Designing an antibody Fv against the phosphocarrier protein HPr

Charged and nonpolar side chains lie close together at this site on the phosphocarrier protein HPr from Peptacetobacter hiranonis. An arginine and several carboxylates share the surface with methionine, phenylalanine and isoleucine, so a binder must cover the hydrocarbon without burying charges that have no partner. The structures and binding outcomes described here are all computational predictions, not experimental measurements.

Target sequence: MITKDIVVNTIGGIHVGIAVRIKTIIQNREERVFIKYNSEVVNCKNVLKVVALNIMHGQMITLMVDGINEEEVLEKIEKIIT

Starting Fv: VH: EVKLQQSGAELVKPGASVKLSCTASGFSFTRYKMHWVKQRPGQGLEWIGRIKVRKGLTKYDPKFQGKATITVDMYSNIAYLRLTSLTSEDTAVYYCGRFYDAPSGWLWGAGTTVTVSS VL: DIELTQSPSSVPVTLGESVSISCRSSTSDQIPGLAEFLYWFLQRPGQSPQLLIYYTSNRASGVSDRFSGSGSGTDFTLRISRVEAGDFGVYYCLQSFGNPWTFGSGTKLEIK

Predicted structure:
């Protein structure tokens, strides 16, 4: 597993549109992706739980990726939210 | 047949070094991480570290920094564990593993016994 | 380091009985996400460990439904119903959430 602290730079933060884009990248992959925010850890396959984190523009999250291609997946998701 | 075959038992003197091997077959070795686990006689399991085979990137439990070195030969499909400056504390069974987080991906070798005797 | 303490350390069990094994992390606070990286293994005498449960509650392929896992935060449980002869050995929990990975202290299941 690898982790990275990322400042969210999308307009409106991690809203449903962003959460769905993240899920689309990961849904057919073996890698597991989690967002850690405010002492919660949410699996990114669950769009509703990701949106419920209420992450706004400019806030810091920890992105957690676990799997064979964890570095590549982390980079793809970072590009979506920054 | 998917398997990990470990090298035979080792009897070694204190202060020596030993290099254990774990030969992978039946799967794409370079796609995975290879792990090593220690078990002292009558004791529990201790994770030593792992290597990402393709890039050779290692991670260790700090307790094993300077004691253990994990390497691979991608062409022969072999993972290695080198132990240095052996003491009686190093007497154990050493397991290699392909610990892949899909349900069918957890594969253990049979273990290699290392005995450090004066 | 995330230390995992198992209890009991050993338990004598009669065939056909049910038993529960506890695995607890060393912190008094919950560790968010630990349940997503918690595993259970059985090591039979003279054998390598065998995966039973992954991600707290999912049975590995080919593992009997007599085995079930539960828990969250810092407290995790393995339940074994109708204990069979092949169930005797040492049970370990493992966490892969933190570095280093750590195994639990172990629970030996013995014939009573």
């Amino acid at each position: 597993m690898i982790t990275k602290d990322i400042v969210v730079n999308t307009i409106g933060g991690i809203h449903v549109g962003i959460a769905v884009r993240i899920k689309t990248i990961i849904q057919n992959r073996e890698e597991r992706v989690f967002i850690k925010y405010n002492s919660e850890v949410v699996n990114c396959k669950n769009v509703l739980k990701v949106v419920a984190l209420n992450i706004m523009h400019g806030q810091m999250i920890t992105l957690m990726v676990d799997g064979i291609n964890e570095e590549e997946v982390l980079e793809k998701i970072e590009k979506i939210i920054t | 047949e998917v398997k990990l075959q470990q090298s035979g038992a080792e009897l070694v003197k204190p202060g020596a070094s030993v290099k254990l091997s774990c030969t992978a077959s039946g799967f794409s070795f370079t796609r995975y991480k290879m792990h090593w686990v220690k078990q002292r006689p009558g004791q529990g399991l201790e994770w030593i570290g792992r290597i990402k085979v393709r890039k050779g990137l290692t991670k260790y439990d700090p307790k094993f920094q300077g004691k253990a070195t994990i390497t691979v030969d991608m062409y022969s499909n072999i993972a290695y564990l080198r132990l240095t400056s052996l003491t009686s504390e190093d007497t154990a069974v050493y397991y290699c593993g392909r610990f892949y987080d899909a349900p069918s991906g957890w594969l253990w070798g049979a273990g290699t016994t290392v005995t450090v005797s004066s | 380091d995330i230390e995992l303490t198992q209890s009991p350390s050993s338990v004598p069990v009669t065939l056909g009985e049910s038993v529960s094994i506890s695995c607890r992390s060393s912190t008094s606070d919950q560790i968010p996400g630990l349940a997503e990286f918690l595993y259970w293994f059985l090591q039979r005498p003279g054998q390598s460990p065998q995966l039973l449960i992954y991600y707290t509650s999912n049975r590995a392929s080919g593992v009997s439904d007599r085995f079930s896992g539960s828990g969250s935060g810092t407290d995790f449980t393995l339940r074994i119903s109708r204990v069979e002869a092949g169930d005797f050995g040492v049970y370990y929990c493992l966490q892969s959430f933190g570095n280093p990975w750590t195994f639990g202290s172990g629970t030996k299941l013995e014939i009573k």

Numbering is sequential along each chain. Antibody residues are prefixed VH or VL, and unprefixed residues belong to the target. Each candidate is built from and compared with the template, the best design so far, which is initially the starting Fv.

1. VL F37Y/F97I alters two aromatic contacts: VL F37, in CDR-L1, rests on M1, R32, F34 and D66, and VL F97, in CDR-L3, on M64. The calculation strongly disfavors the pair. No reliable pose emerges, so the cause is uncertain, although an added hydroxyl might fit poorly in this partly nonpolar patch.

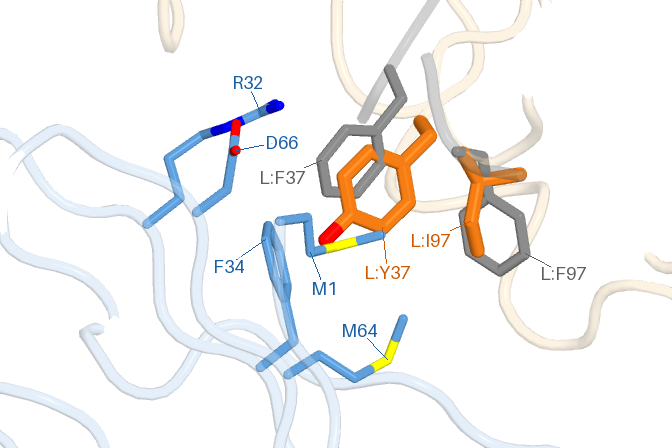
VL F37Y/F97I near M1, R32, F34, M64 and D66, with old side chains gray, new ones orange and target residues blue. Dashes in these pictures mark polar contacts in a single prediction; the text goes by what most predictions agree on, which may be fewer bonds.

2. VH Y100F/VL F97I repeats the substitution over M64 and removes the hydroxyl of a CDR-H3 tyrosine that hydrogen-bonds to E30 and packs against E30 and I68. Computed binding goes up, and this becomes the template. VH F100 gives up the hydrogen bond but also touches G67, VL I97 still meets M64, and VH D101 gains a salt bridge to R32. Nonpolar packing apparently suffices at both positions, though neither mutation can be credited alone. The result also casts suspicion on VL F37Y in candidate 1.

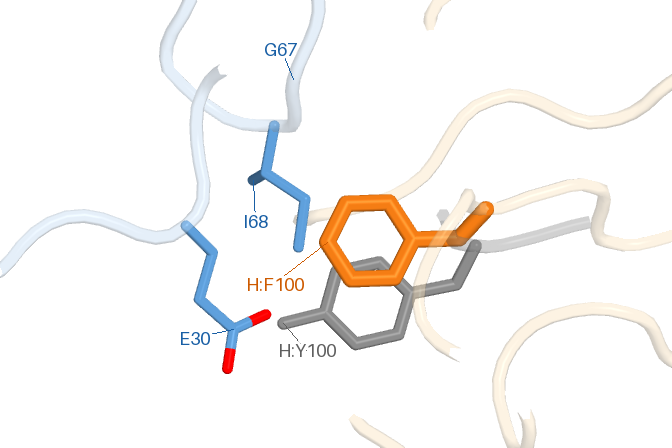
VH Y100F beside E30, G67 and I68.

3. VL P32K/F37G replaces a proline lying against S39 and deletes the ring that now spans M1, R32, F34, M64 and D66. The candidate is a poorer predicted binder. VL G37 only grazes R32, and VL I97 leaves M64. New polar contacts, including backbone hydrogen bonds from VL K32 to S39 and V41, seem to repay only part of the lost packing.

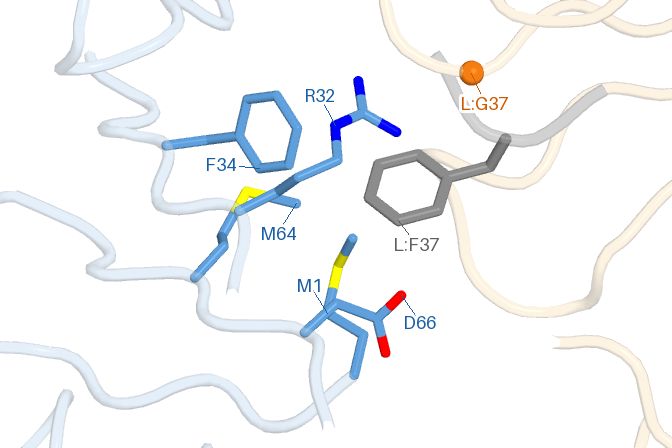
VL F37G with M1, R32, F34, M64 and D66.

4. VH R31K/VL Y55W changes a CDR-H1 arginine that touches I68 and a CDR-L2 tyrosine that both packs against and hydrogen-bonds to R32. It comes out ahead in the prediction and is adopted as the template. VH K31 keeps I68, while VL W55 lies against R32 without the hydrogen bond. The broader indole may suit the flat guanidinium group, but the contacts alone do not explain the gain or apportion it.

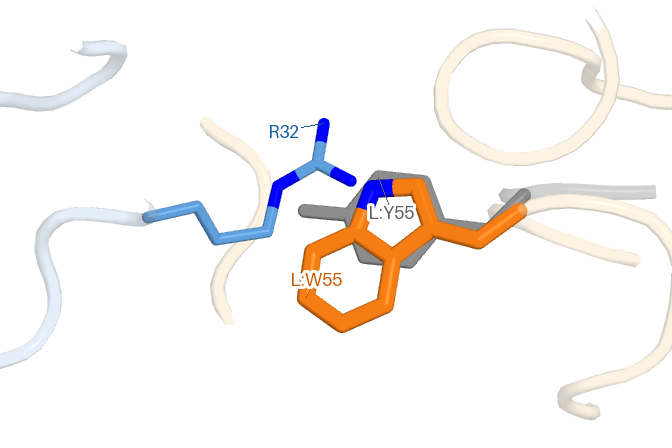
VL Y55W against R32.

5. VH D101E/VL P32E lengthens the CDR-H3 aspartate, which pairs with R32 but lies near the like-charged D66, and replaces the proline on S39. The candidate scores below the template in predicted binding. VH E101 adds packing against R32 while keeping both the salt bridge and the unfavorable neighbor. VL E32 only brushes S39 and E40, where another negative charge may be unwelcome.

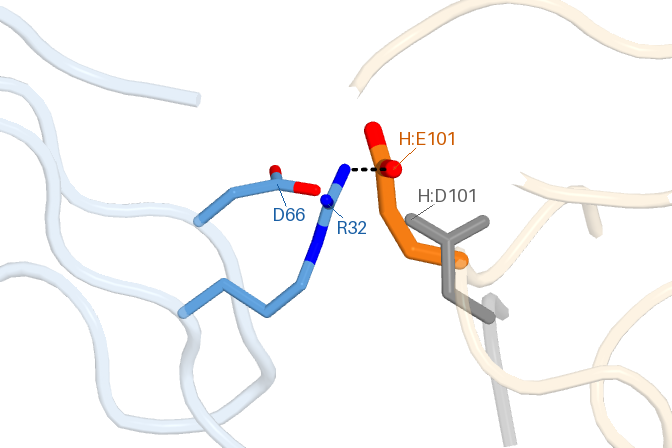
VH D101E with R32 and D66.

6. VH Y32H/VL F37L changes the CDR-H1 tyrosine on I68 and the phenylalanine over the patch around F34. Computed binding falls steeply. The pose shifts: VL L37 reaches only M1 and T3, VH H32 scarcely meets I68, and VH F100 loses E30 and I68. One or both original rings probably help hold the Fv in register.

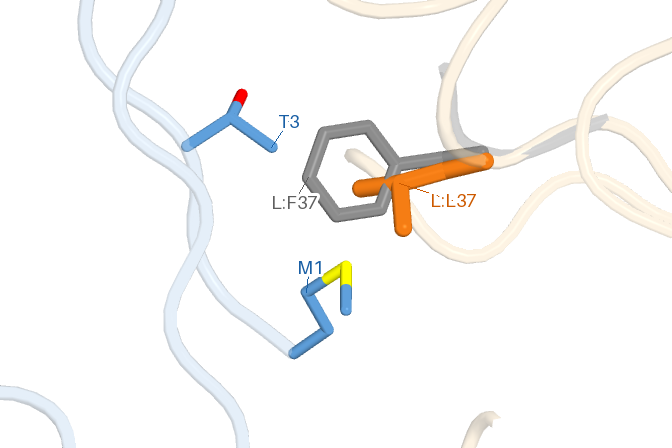
VL F37L near M1 and T3, with the old binder laid onto the new pose.

7. VH D101P/VL P32S removes the carboxylate between R32 and D66 along with the proline on S39. Predicted binding is essentially unchanged, and the template stays. VH P101 packs against D66, VL S32 hydrogen-bonds to the V41 backbone, and VL F37 loses M64. Giving up an attraction and a repulsion together may roughly balance.

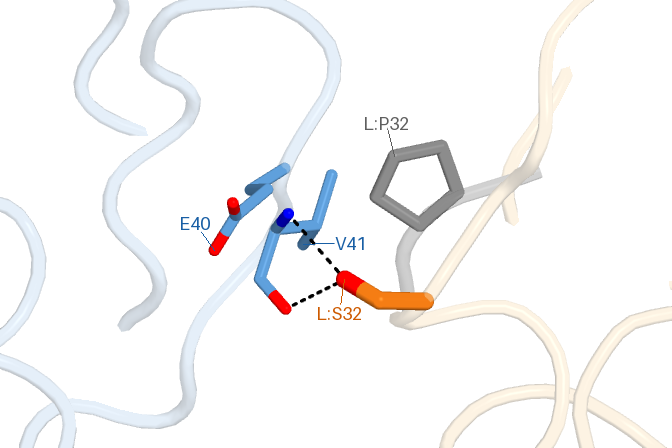
VL P32S near E40 and V41, with the old binder laid onto the new pose.

8. VH Y32F/VL F37Y takes a hydroxyl from the ring on I68 and adds one to the ring over F34. This exchange comes out far behind in the prediction. As in candidate 1, no dependable pose is found, and the shared VL F37Y is the likelier cause.

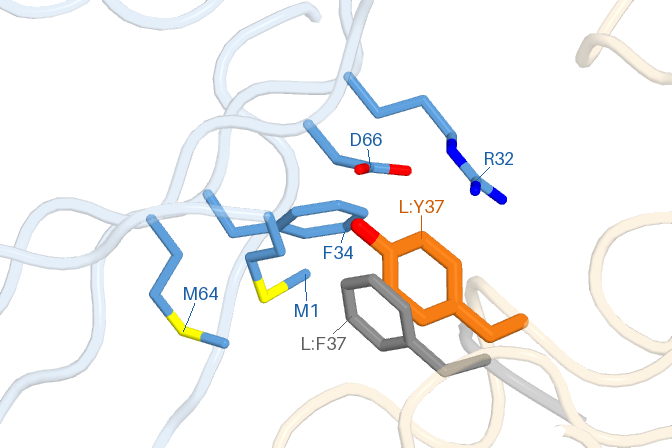
VL F37Y with M1, R32, F34, M64 and D66.

9. VH K33R/VL W55D alters a CDR-H1 lysine paired with E70 and the tryptophan on R32. It is a much poorer predicted binder. Both new residues could in principle form salt bridges, yet the complex has no trustworthy pose. Charge matching may be no substitute for shape, though the responsible mutation is unknown.

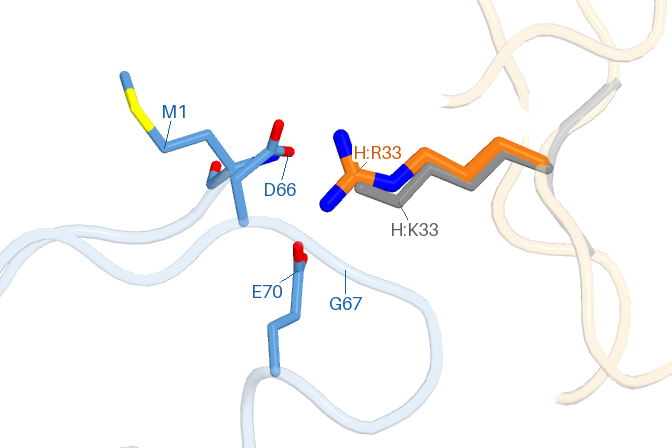
VH K33R near M1, D66, G67 and E70, with the variant laid onto the earlier design's pose.

10. VL E36Y/Y39N changes two CDR-L1 residues. The glutamate holds R32 by a salt bridge and a backbone hydrogen bond and touches F34, whereas the tyrosine only skims R32. Computed binding drops sharply. VL Y36 keeps the backbone bond and packs against F34 and V41, and VL N39 makes no lasting contact. Loss of the salt bridge is a plausible cause, though VH contacts with E30 and I68 also lapse.

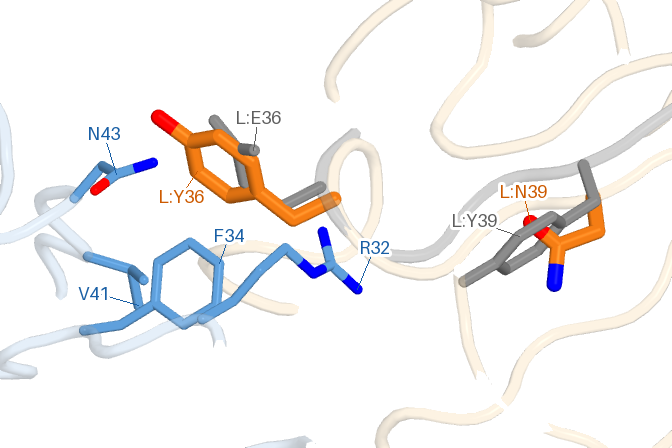
VL E36Y/Y39N with R32, F34, V41 and N43.

11. VH Y32D/VL F37W substitutes a carboxylate for the ring on I68 and enlarges the ring over F34. The calculation heavily disfavors it. Without a credible pose, a charge beside isoleucine and an oversized indole are both possible explanations.

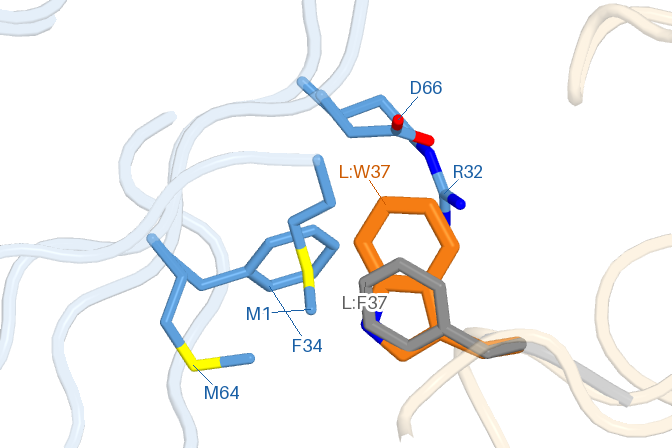
VL F37W near M1, R32, F34, M64 and D66, with the variant laid onto the earlier design's pose.

12. VH K52D/VL W55Y reverses the charge of the CDR-H2 lysine that bridges E70 and E71, and returns the tryptophan on R32 to tyrosine. In predicted binding it scores far below the template. VL Y55 recovers its hydrogen bond, but VH D52 loses both salt bridges and faces the like charge of E71. The reversal probably dominates, even though VH K55 now pairs with E71.

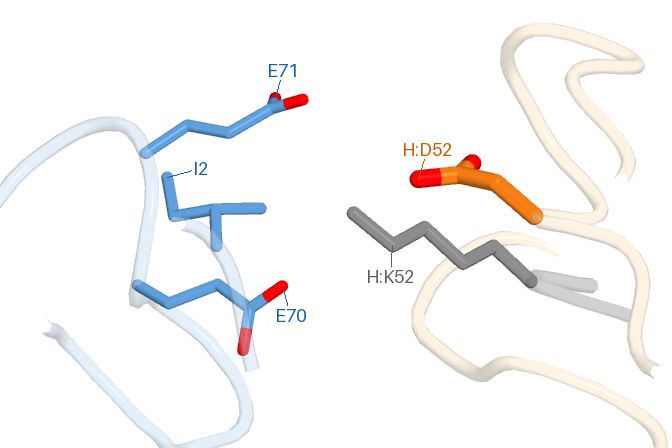
VH K52D with I2, E70 and E71.

13. VH Y32M/VL G33F replaces the tyrosine on I68 and a CDR-L1 glycine in faint contact with V41. Computed binding goes down markedly. VH M32 retains I68 and VL F33 reaches F34 and V41, but VL P32 leaves S39, VL F37 leaves M64 and VH K31 leaves I68. The added bulk may disturb the seating of the loop.

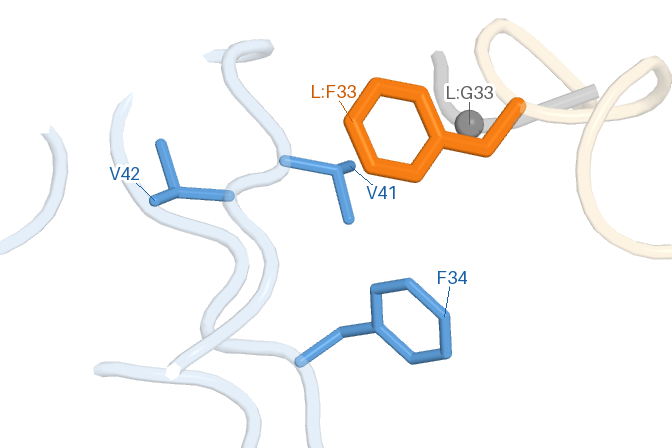
VL G33F beside F34, V41 and V42.

14. VH F100S/VL F37V shrinks the phenylalanine on E30 and I68 and the one over F34. The candidate falls far behind in the prediction. VH S100 has no persistent contact, VL V37 keeps only M1, and VH K52 loses E70. The smaller side chains apparently leave too much surface uncovered.

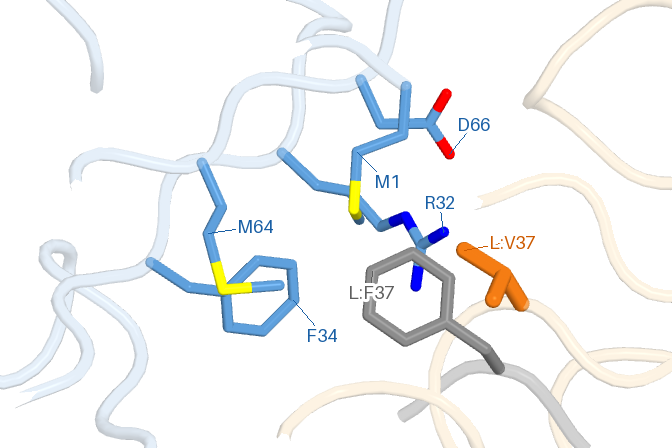
VL F37V with M1, R32, F34, M64 and D66.

15. VH D101E/VL I97A extends the aspartate between R32 and D66 and trims the isoleucine on M64. It is strongly disfavored by the calculation. VH E101 behaves as in candidate 5, while VL A97 abandons M64 and hardly reaches M1. The larger loss here suggests that covering M64 matters.

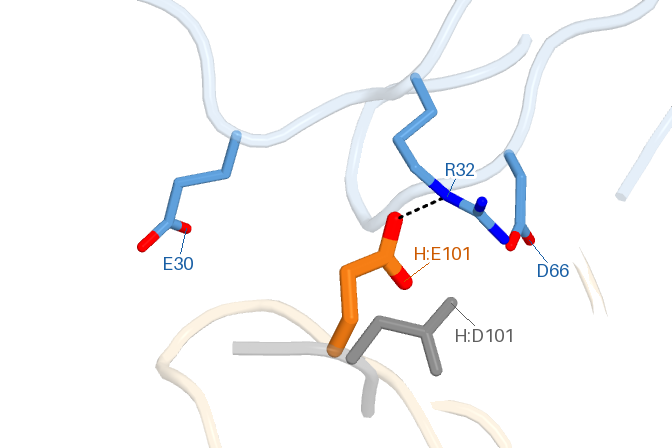
VH D101E with E30, R32 and D66.

16. VH K59Y/VL F37I changes a CDR-H2 lysine that just reaches M1 and the ring over F34. Predicted binding is far weaker. No convincing pose is obtained; a branched side chain may be unable to reproduce the ring's flat coverage, though VH Y59 could also contribute.

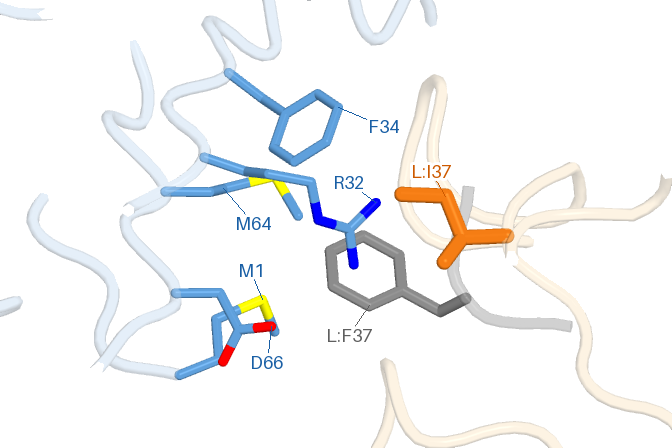
VL F37I near M1, R32, F34, M64 and D66, with the variant laid onto the earlier design's pose.

17. VH Y32F/VL F37L removes the hydroxyl from the ring on I68 and puts leucine in place of the ring over F34. Computed binding declines steeply. The pose moves much as in candidate 6, with VL L37 on M1 and T3 and VH F32 nearly clear of I68. This recurrence implicates the shared leucine, although VH Y32 is altered in both.

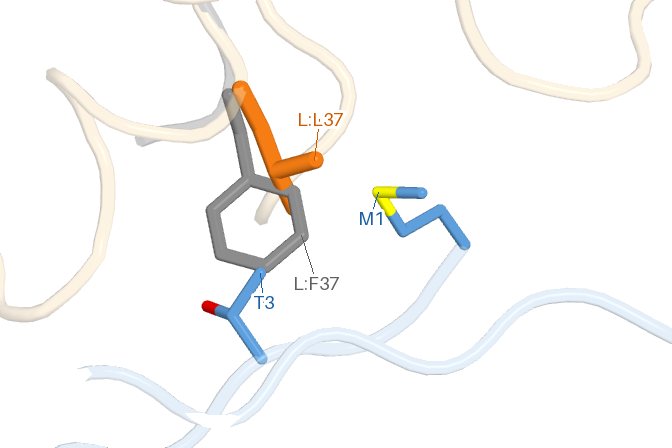
VL F37L near M1 and T3, with the old binder laid onto the new pose.

The best design overall is candidate 4, which carries VH R31K/Y100F and VL Y55W/F97I. It is a far better predicted binder than the starting Fv, and its interface is modelled with moderate confidence.

Final Fv: VH: EVKLQQSGAELVKPGASVKLSCTASGFSFTKYKMHWVKQRPGQGLEWIGRIKVRKGLTKYDPKFQGKATITVDMYSNIAYLRLTSLTSEDTAVYYCGRFFDAPSGWLWGAGTTVTVSS VL: DIELTQSPSSVPVTLGESVSISCRSSTSDQIPGLAEFLYWFLQRPGQSPQLLIYWTSNRASGVSDRFSGSGSGTDFTLRISRVEAGDFGVYYCLQSIGNPWTFGSGTKLEIK

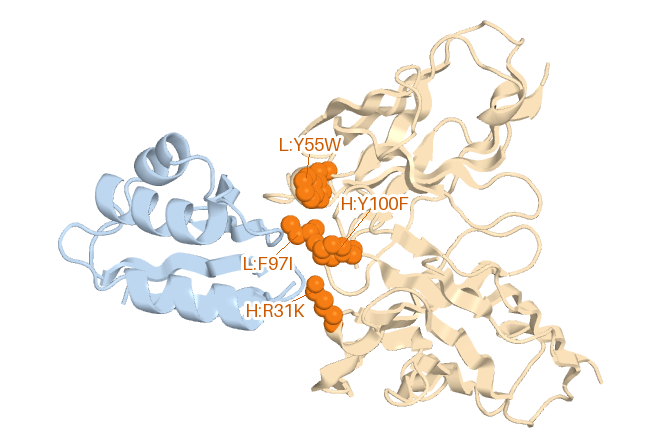
The final complex, with the target pale blue, the binder pale orange and side chains that differ from the start as orange spheres.

The predictions favor, above all, phenylalanine at VL 37, spanning M1, R32, F34, M64 and D66. Every candidate that replaces it falls behind, although each also carries a second mutation. Around it, they favor glutamate at VL 36 and tryptophan at VL 55 to engage R32, and a substantial nonpolar residue such as isoleucine at VL 97 to cover M64. On VH, the preferred arrangement places F100 against E30 and I68, K31 and Y32 against I68, and K33 and K52 opposite the acidic E70/E71 end of the site. VH 101 and VL 32 appear more flexible, accepting proline and serine together without gain. The calculations argue against a negative charge at VH 52, lengthening VH D101 to glutamate, bulk at VL 33, and shrinking the side chains that cover the nonpolar patches.